# Design review: a minibinder for an actinomycete sigma-70 factor

This site asks a binder to cover exposed leucine, valine and tryptophan side chains while accommodating the aspartates and arginines among them. It lies on a mostly helical surface of the DNA-directed RNA polymerase sigma-70 factor from Actinomycetes.

Target sequence, possibly one domain of the protein: MTSTGTERQAHLAGLLERARAGEAGALDGIVRELTPLLWHVTRAQGLDTADAADAVQTTWLELLRALHEIRSPHALTAWLVTAAKRESWRVQRQRRQTVPADTDDDRPDPRPEAAEHLIADERRRILWNHVQALPARCRELLRVVAMVDRPDYSQVAAALGMPHGSIGPTRGRCLTKLRDALLADPRWSKP

Starting 64-residue minibinder: MTKLEKRVLKVMFKVMFEMVKDGFDILLAFNLDDDDDDNEKKIKKNFKRESKYLRRMYDEVVYS

Backbone model:
């Protein structure tokens, strides 16, 4: 009897084998399956949206050069996570050491709106740190919670391998855990 | 940038748009502490700005 984890491993193994053989569609599948993990890793390191996108982009470009060396889904995932963490640390080190003279003009005016934006970025970082601390099923489900405006729980359940009737109750429990963690964090609750 | 690299990054950015939206939808869904209309407007404004930034990065990959 196959478990869900075994079926996912077999799926990733098939994609990896086909990607190593040059099939671009299989590589698309790998990128689609594992980019959420890399996004989560980089955001958990505290990177804002722009820096996280840059770190994940660099990670994927590096993978393309290393793909021939990667022989299993476990090795692929471990390699990607290690590279994404390294890129995140590099980006943070550079940001602390330099105020990019050119990119300071991303804020052409040092107005209160820029300060409010920086505060909102900090709250997003705190949010994602607490999301990372949730059980794995919660993290997966909350990635797709954006379906609040356009909910299709049948599609969400199918994508996550969950029973159709379990999405709502599971979402509720996951959101409660996240809410409790955020309210307990002084950095989040403080105005 | 090679054709394969552009293809990979296009898929990556599509996923990232979804992740940014998920984050802001979580913030909107919580009503943490109060239902402040000003806070909701700030959250939506930040979502539009972050999405625009990712769009610019995506466009840079497409045009390169």

Every structure and binding effect described here is computed rather than measured. Substitutions are always in the binder, and each round is built on and compared with the best design so far.

Round 1. Glu5→Phe/Leu27→Ala/Phe30→Leu alters the first helix. Glu5 lies against target Leu61 and Leu64, binder Leu27 against target Leu127 and Trp188, and Phe30 against target Leu175, Leu178 and Arg179. The set is predicted to destabilize the complex greatly and is dropped. Phe5 keeps the same neighbors, but Ala27 loses its partners and Leu30 only grazes the target, so reduced hydrophobic burial is a plausible cause.

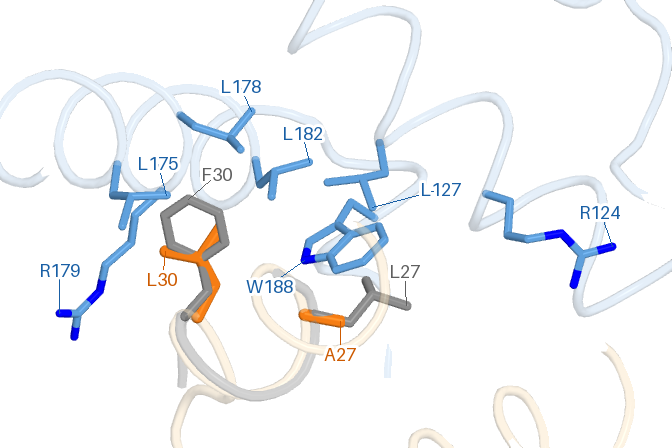
Phe30→Leu/Leu27→Ala near target Leu127, Arg179 and Trp188, with old side chains gray, new ones orange and target residues blue. In every panel, a dashed line is a polar contact in that particular model; some don't hold up in repeat predictions, and the text doesn't count them.

Round 2. In Met12→Leu/Phe13→Ile/Phe30→Tyr, Met12 starts against target Val56, Gln57 and Trp60, Phe13 brushes target Ala53 and Gln57, and Phe30 sits as before. Binding is predicted to weaken sharply. The variant cannot be placed reliably on the target, so there are no new contacts to show which substitution is responsible.

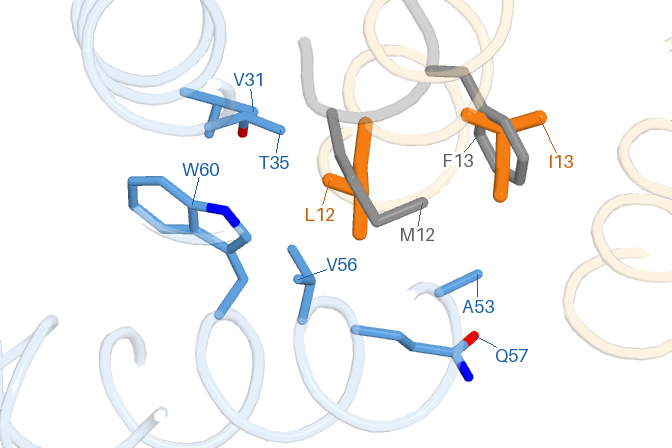
Met12→Leu/Phe13→Ile beside target Ala53, Val56, Gln57 and Trp60.

Round 3. Leu4→Phe/Leu32→Phe/Leu54→Phe enlarges leucines that touch, respectively, target Leu27, target Arg179 and Trp188, and target Thr49. This is computed to be highly unfavorable. The binder moves, Phe4 adds target Ala24 and Phe54 adds target Ala53, while Phe32 in the loop has no lasting partner. The rings may be too bulky for the original fit.

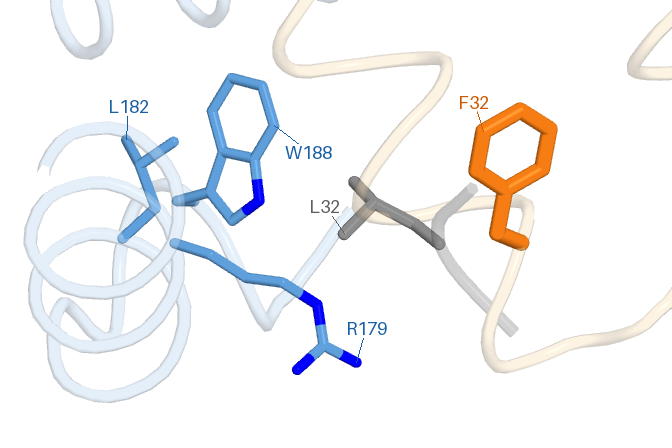
Leu32→Phe with target Arg179, Leu182 and Trp188.

Round 4. Asp22→Glu/Arg49→Lys/Glu50→Arg exchanges charged residues. Asp22 skims target Val145 and Ala146, and Arg49 has no regular partner. Glu50, on the second helix, hydrogen-bonds to target Thr49 and forms a salt bridge with target Arg124. The substitutions are predicted to weaken binding greatly. Arg50 loses both interactions and sits near target Arg43 and Arg124, while Glu22 hydrogen-bonds to the backbone of target Asp149 but approaches its negative charge. Repulsion between like charges probably contributes.

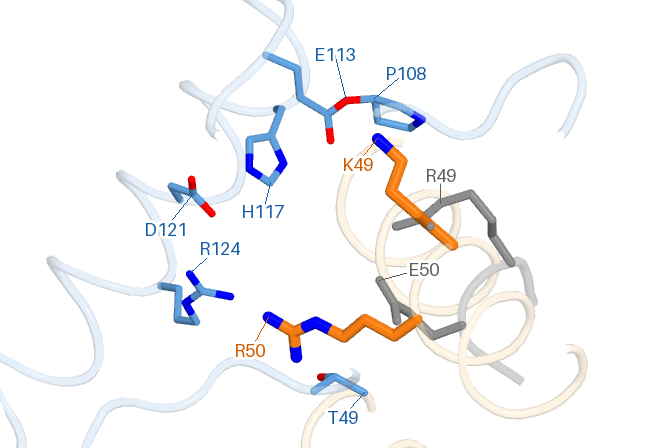
Glu50→Arg/Arg49→Lys near target Thr49, Asp121 and Arg124.

Round 5. Leu32→Ala trims the loop residue that rests on target Arg179 and Trp188. Predicted binding is essentially unchanged, and the starting design stays. Ala32 makes no persistent contact, and binder Phe30 leaves target Leu175 as the binder resettles. The leucine seems dispensable, so losing its contacts is unlikely to explain round 3 alone.

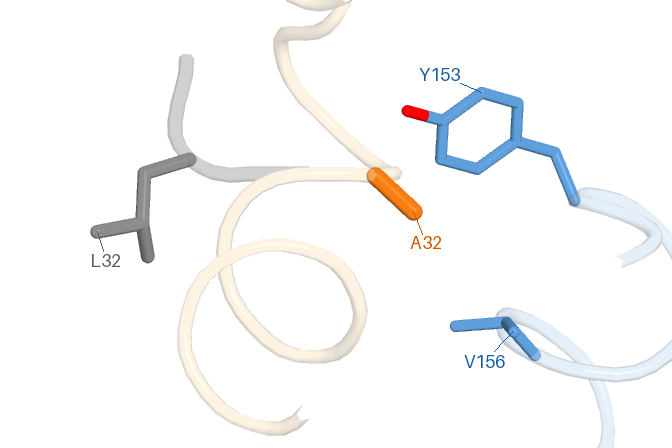
Leu32→Ala with target Tyr153 and Val156, the earlier binder overlaid on the new pose.

Round 6. Glu5→Lys/Arg7→Gln/Val11→Phe changes the early turns of the first helix. Glu5 meets target Leu61 and Leu64, Arg7 forms a salt bridge with target Asp28, and Val11 sits among target Asp28, Val31 and Arg32. A large destabilization of the complex is predicted, and no dependable binding geometry emerges. Removing the salt bridge or crowding position 11 could be responsible, but neither is isolated.

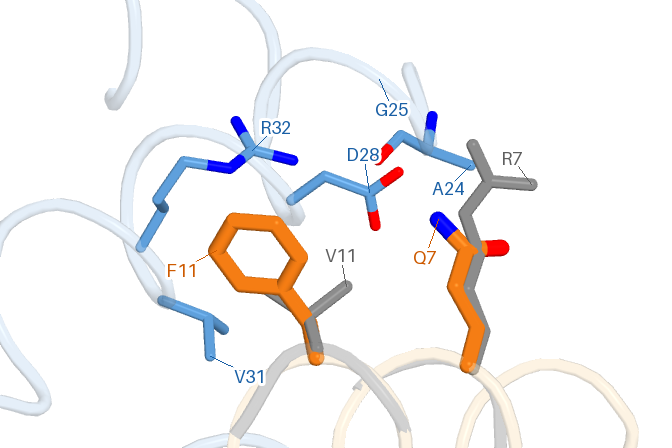
Val11→Phe/Arg7→Gln overlaid on the earlier design's pose, beside target Asp28, Val31 and Arg32.

Round 7. Phe30→Met replaces the ring lying against target Leu175, Leu178 and Arg179. It is predicted to strengthen binding and is carried forward. With the binder repositioned, Met30 touches target Arg179 and Leu182. A flexible, unbranched hydrophobic chain may follow this surface more easily than a rigid ring.

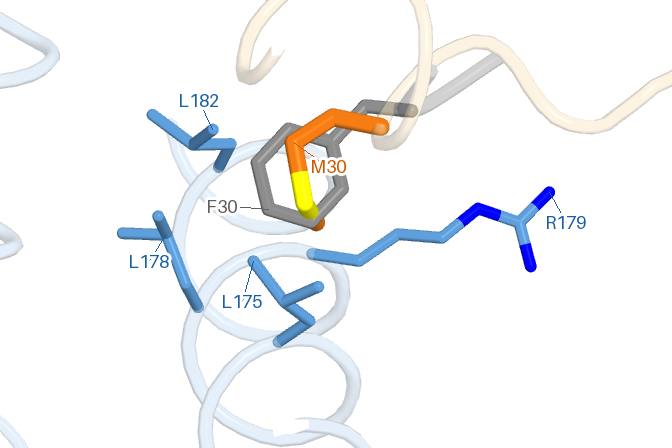
Phe30→Met among target Leu175, Leu178, Arg179 and Leu182.

Round 8. Val11→Ile/Lys44→Tyr/Tyr53→Glu changes the valine beside target Asp28, Val31 and Arg32, plus two second-helix residues that currently lack stable contacts. The combination is computed to be favorable and becomes the best design so far. Ile11 keeps the same partners, Tyr44 stays free, Glu53 lightly meets target Thr49 and Ala50, and binder Met57 gains target Ala50. Isoleucine may fill its space better, although the credit cannot be divided.

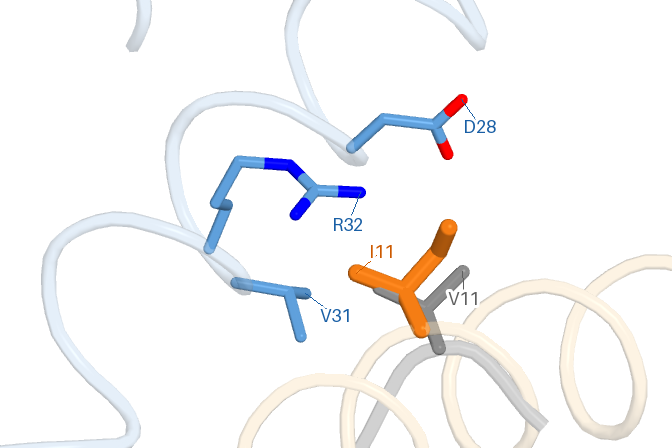
Val11→Ile against target Asp28, Val31 and Arg32.

Round 9. Met12→Ala/Met16→Ala/Phe17→Leu shortens two central methionines and changes a residue off the interface. Met12 contacts target Val56, Gln57 and Trp60, and Met16 contacts target Thr35, Trp39, Ala53 and Val56. Binding is predicted to become far weaker. Ala12 hardly reaches the target and Ala16 retains only target Trp39, which suggests that the middle of the interface is left underfilled.

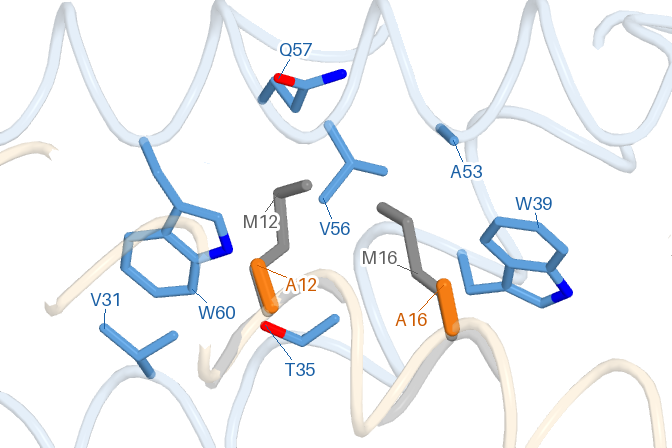
Met12→Ala/Met16→Ala facing target Thr35, Trp39, Val56 and Trp60.

Round 10. Ile26→Leu moves the branch in a side chain that loosely contacts target Leu127, Leu175 and Leu178. The computed effect is about neutral, so Ile26 stays. Leu26 sits more closely against target Leu175 and Leu178, but this leucine patch apparently accepts either isomer.

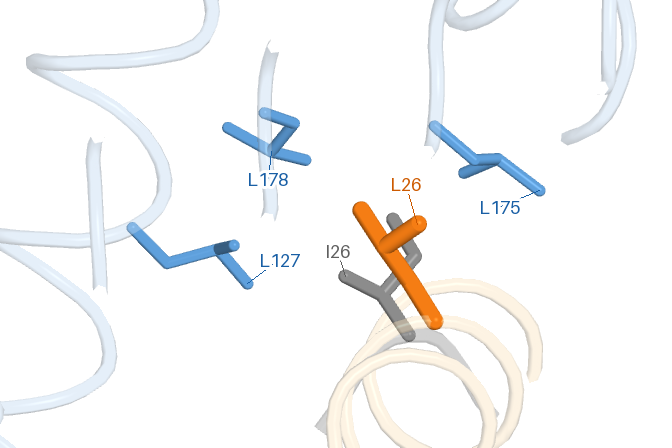
Ile26→Leu beside target Leu127, Leu175 and Leu178.

Round 11. Glu18→Gln/Asp22→Glu/Glu53→Phe involves peripheral residues, of which only Glu53 now grazes the target, at Thr49 and Ala50. The set is predicted to destabilize the complex severely. Glu22 reaches target Met147, Gln18 and Phe53 have no settled partners, and binder Met57 loses target Ala50. These modest changes do not explain so large an effect.

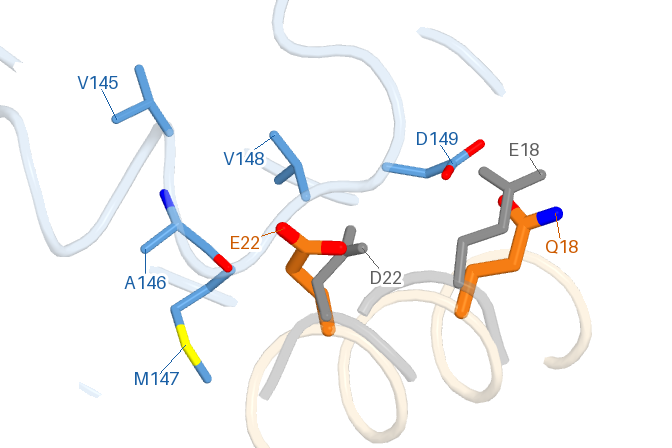
Asp22→Glu/Glu18→Gln near target Ala146, Met147 and Asp149.

Round 12. Arg7→Tyr/Val8→Met/Asp33→Ala replaces the arginine paired with target Asp28, the valine nestled among target Leu27, Val31, Trp60 and Leu64, and a free loop residue. The result is computed to be strongly unfavorable. Tyr7 hydrogen-bonds to target Asp28, Met8 trades target Leu27 for Leu61, and Ala33 skims target Arg179. The lost charge pair and the longer chain at position 8 are both plausible causes.

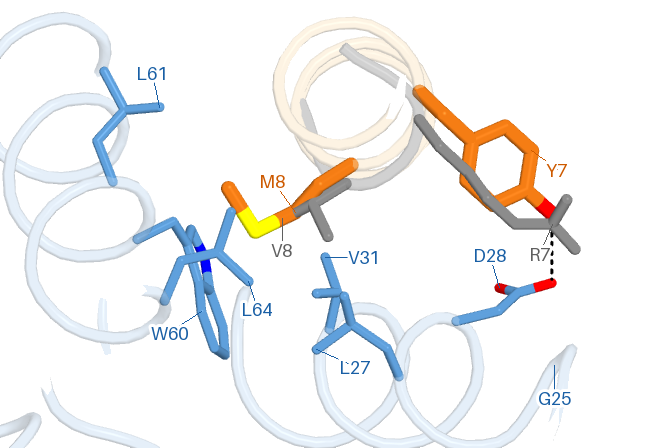
Val8→Met/Arg7→Tyr with target Leu27, Asp28, Trp60 and Leu64.

Round 13. Ile26→Ala cuts back the residue lightly touching target Leu127, Leu175 and Leu178. It is predicted to weaken binding and is not kept. Ala26 meets target Ala146 instead as the binder moves. Together with round 10, this suggests that the leucine patch needs hydrophobic bulk more than a particular shape.

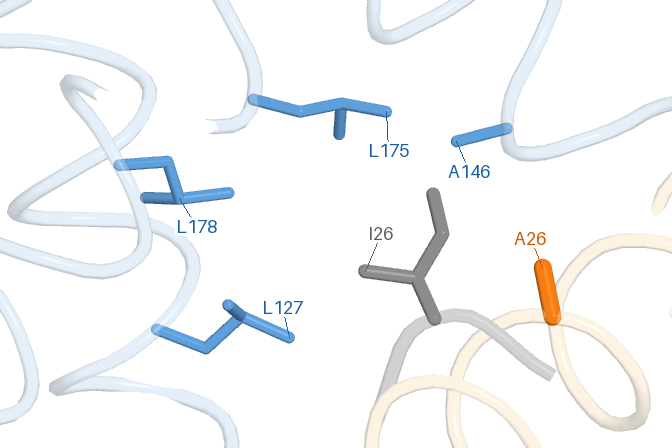
Ile26→Ala with target Leu127, Ala146, Leu175 and Leu178.

Round 14. Glu5→Ser/Ile11→Phe/Phe13→Tyr returns to the first helix. Glu5 lies along target Leu61 and Leu64, Ile11 meets target Asp28, Val31 and Arg32, and Phe13 brushes target Ala53 and Gln57. The complex is predicted to be much less stable. Ser5 scarcely reaches the leucines, Phe11 keeps the same neighbors, and Tyr13 hydrogen-bonds to target Gln57. Lost reach at position 5 or excess bulk at 11 may outweigh that bond.

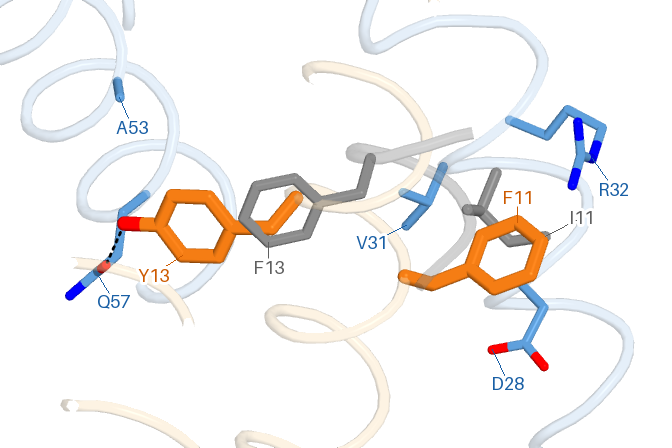
Ile11→Phe/Phe13→Tyr near target Asp28, Val31, Arg32 and Gln57.

Round 15. Met16→Glu/Asp25→Leu/Phe47→Tyr replaces the methionine against target Thr35, Trp39, Ala53 and Val56, along with two residues lacking regular contacts. The set is predicted to stabilize the complex and is carried forward. Glu16 keeps all those partners except Val56, presumably through its methylene groups, while Leu25 and Tyr47 remain off the interface. The binder adjusts its position, but the contacts do not explain the gain.

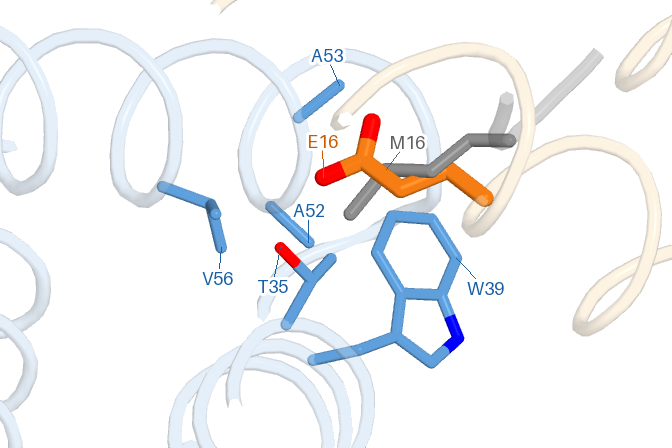
Met16→Glu beside target Thr35, Trp39, Ala53 and Val56.

Round 16. In Glu5→Asp/Glu16→Gln/Ala29→Asp, Glu5 starts against target Leu61 and Leu64, Glu16 against target Thr35, Trp39 and Ala53, and Ala29 just within reach of target Leu182. This is computed to be very unfavorable. The binder adopts a different placement in which none of the new residues holds a contact. Short carboxylates may suit the target's leucines poorly, though the rearrangement obscures individual effects.

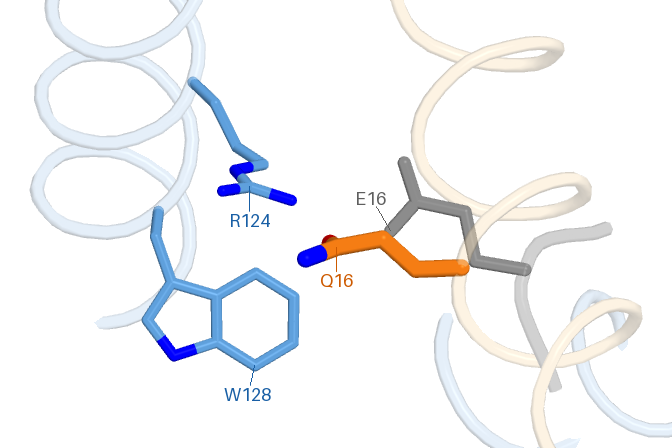
Glu16→Gln with target Arg124 and Trp128, the earlier binder overlaid on the new pose.

The best design overall comes from round 15 and carries Val11→Ile/Met16→Glu/Asp25→Leu/Phe30→Met/Lys44→Tyr/Phe47→Tyr/Tyr53→Glu. It is predicted to bind far more strongly than the starting design, through a confidently modelled interface.

Final sequence: MTKLEKRVLKIMFKVEFEMVKDGFLILLAMNLDDDDDDNEKKIYKNYKRESKELRRMYDEVVYS

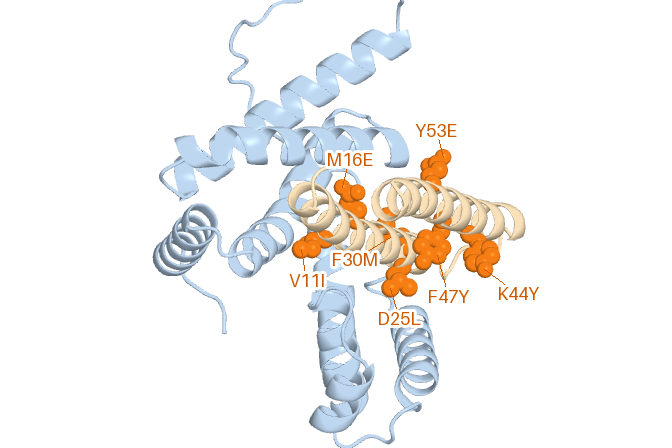
The whole final complex, with the target pale blue, the binder pale orange and side chains that differ from the start as orange spheres.

The predictions favor a largely aliphatic face on the binder's first helix. Leu4, Val8, Leu9, Ile11, Met12, Val15, Met19 and Val20 cover the surface around target Val31, Trp39, Trp60 and Leu64. Glutamates at binder positions 5 and 16 are long enough to join this packing, and Arg7 pairs with target Asp28. Farther along, the models favor isoleucine or leucine at position 26 and methionine at 30, which finally rests against target Trp188, while loop position 32 tolerates alanine. On the second helix, Glu50 hydrogen-bonds to target Thr49, with Glu53, Leu54 and Met57 covering the adjoining surface.

The predictions disfavor alanine at binder position 26. Less certainly, because these substitutions come only in combinations, they also disfavor shorter side chains at 5, 12 and 27, alanine at 16, methionine at 8, phenylalanine at 11, loss of the positive charge at 7, and a positive charge at 50 beside the target's arginines.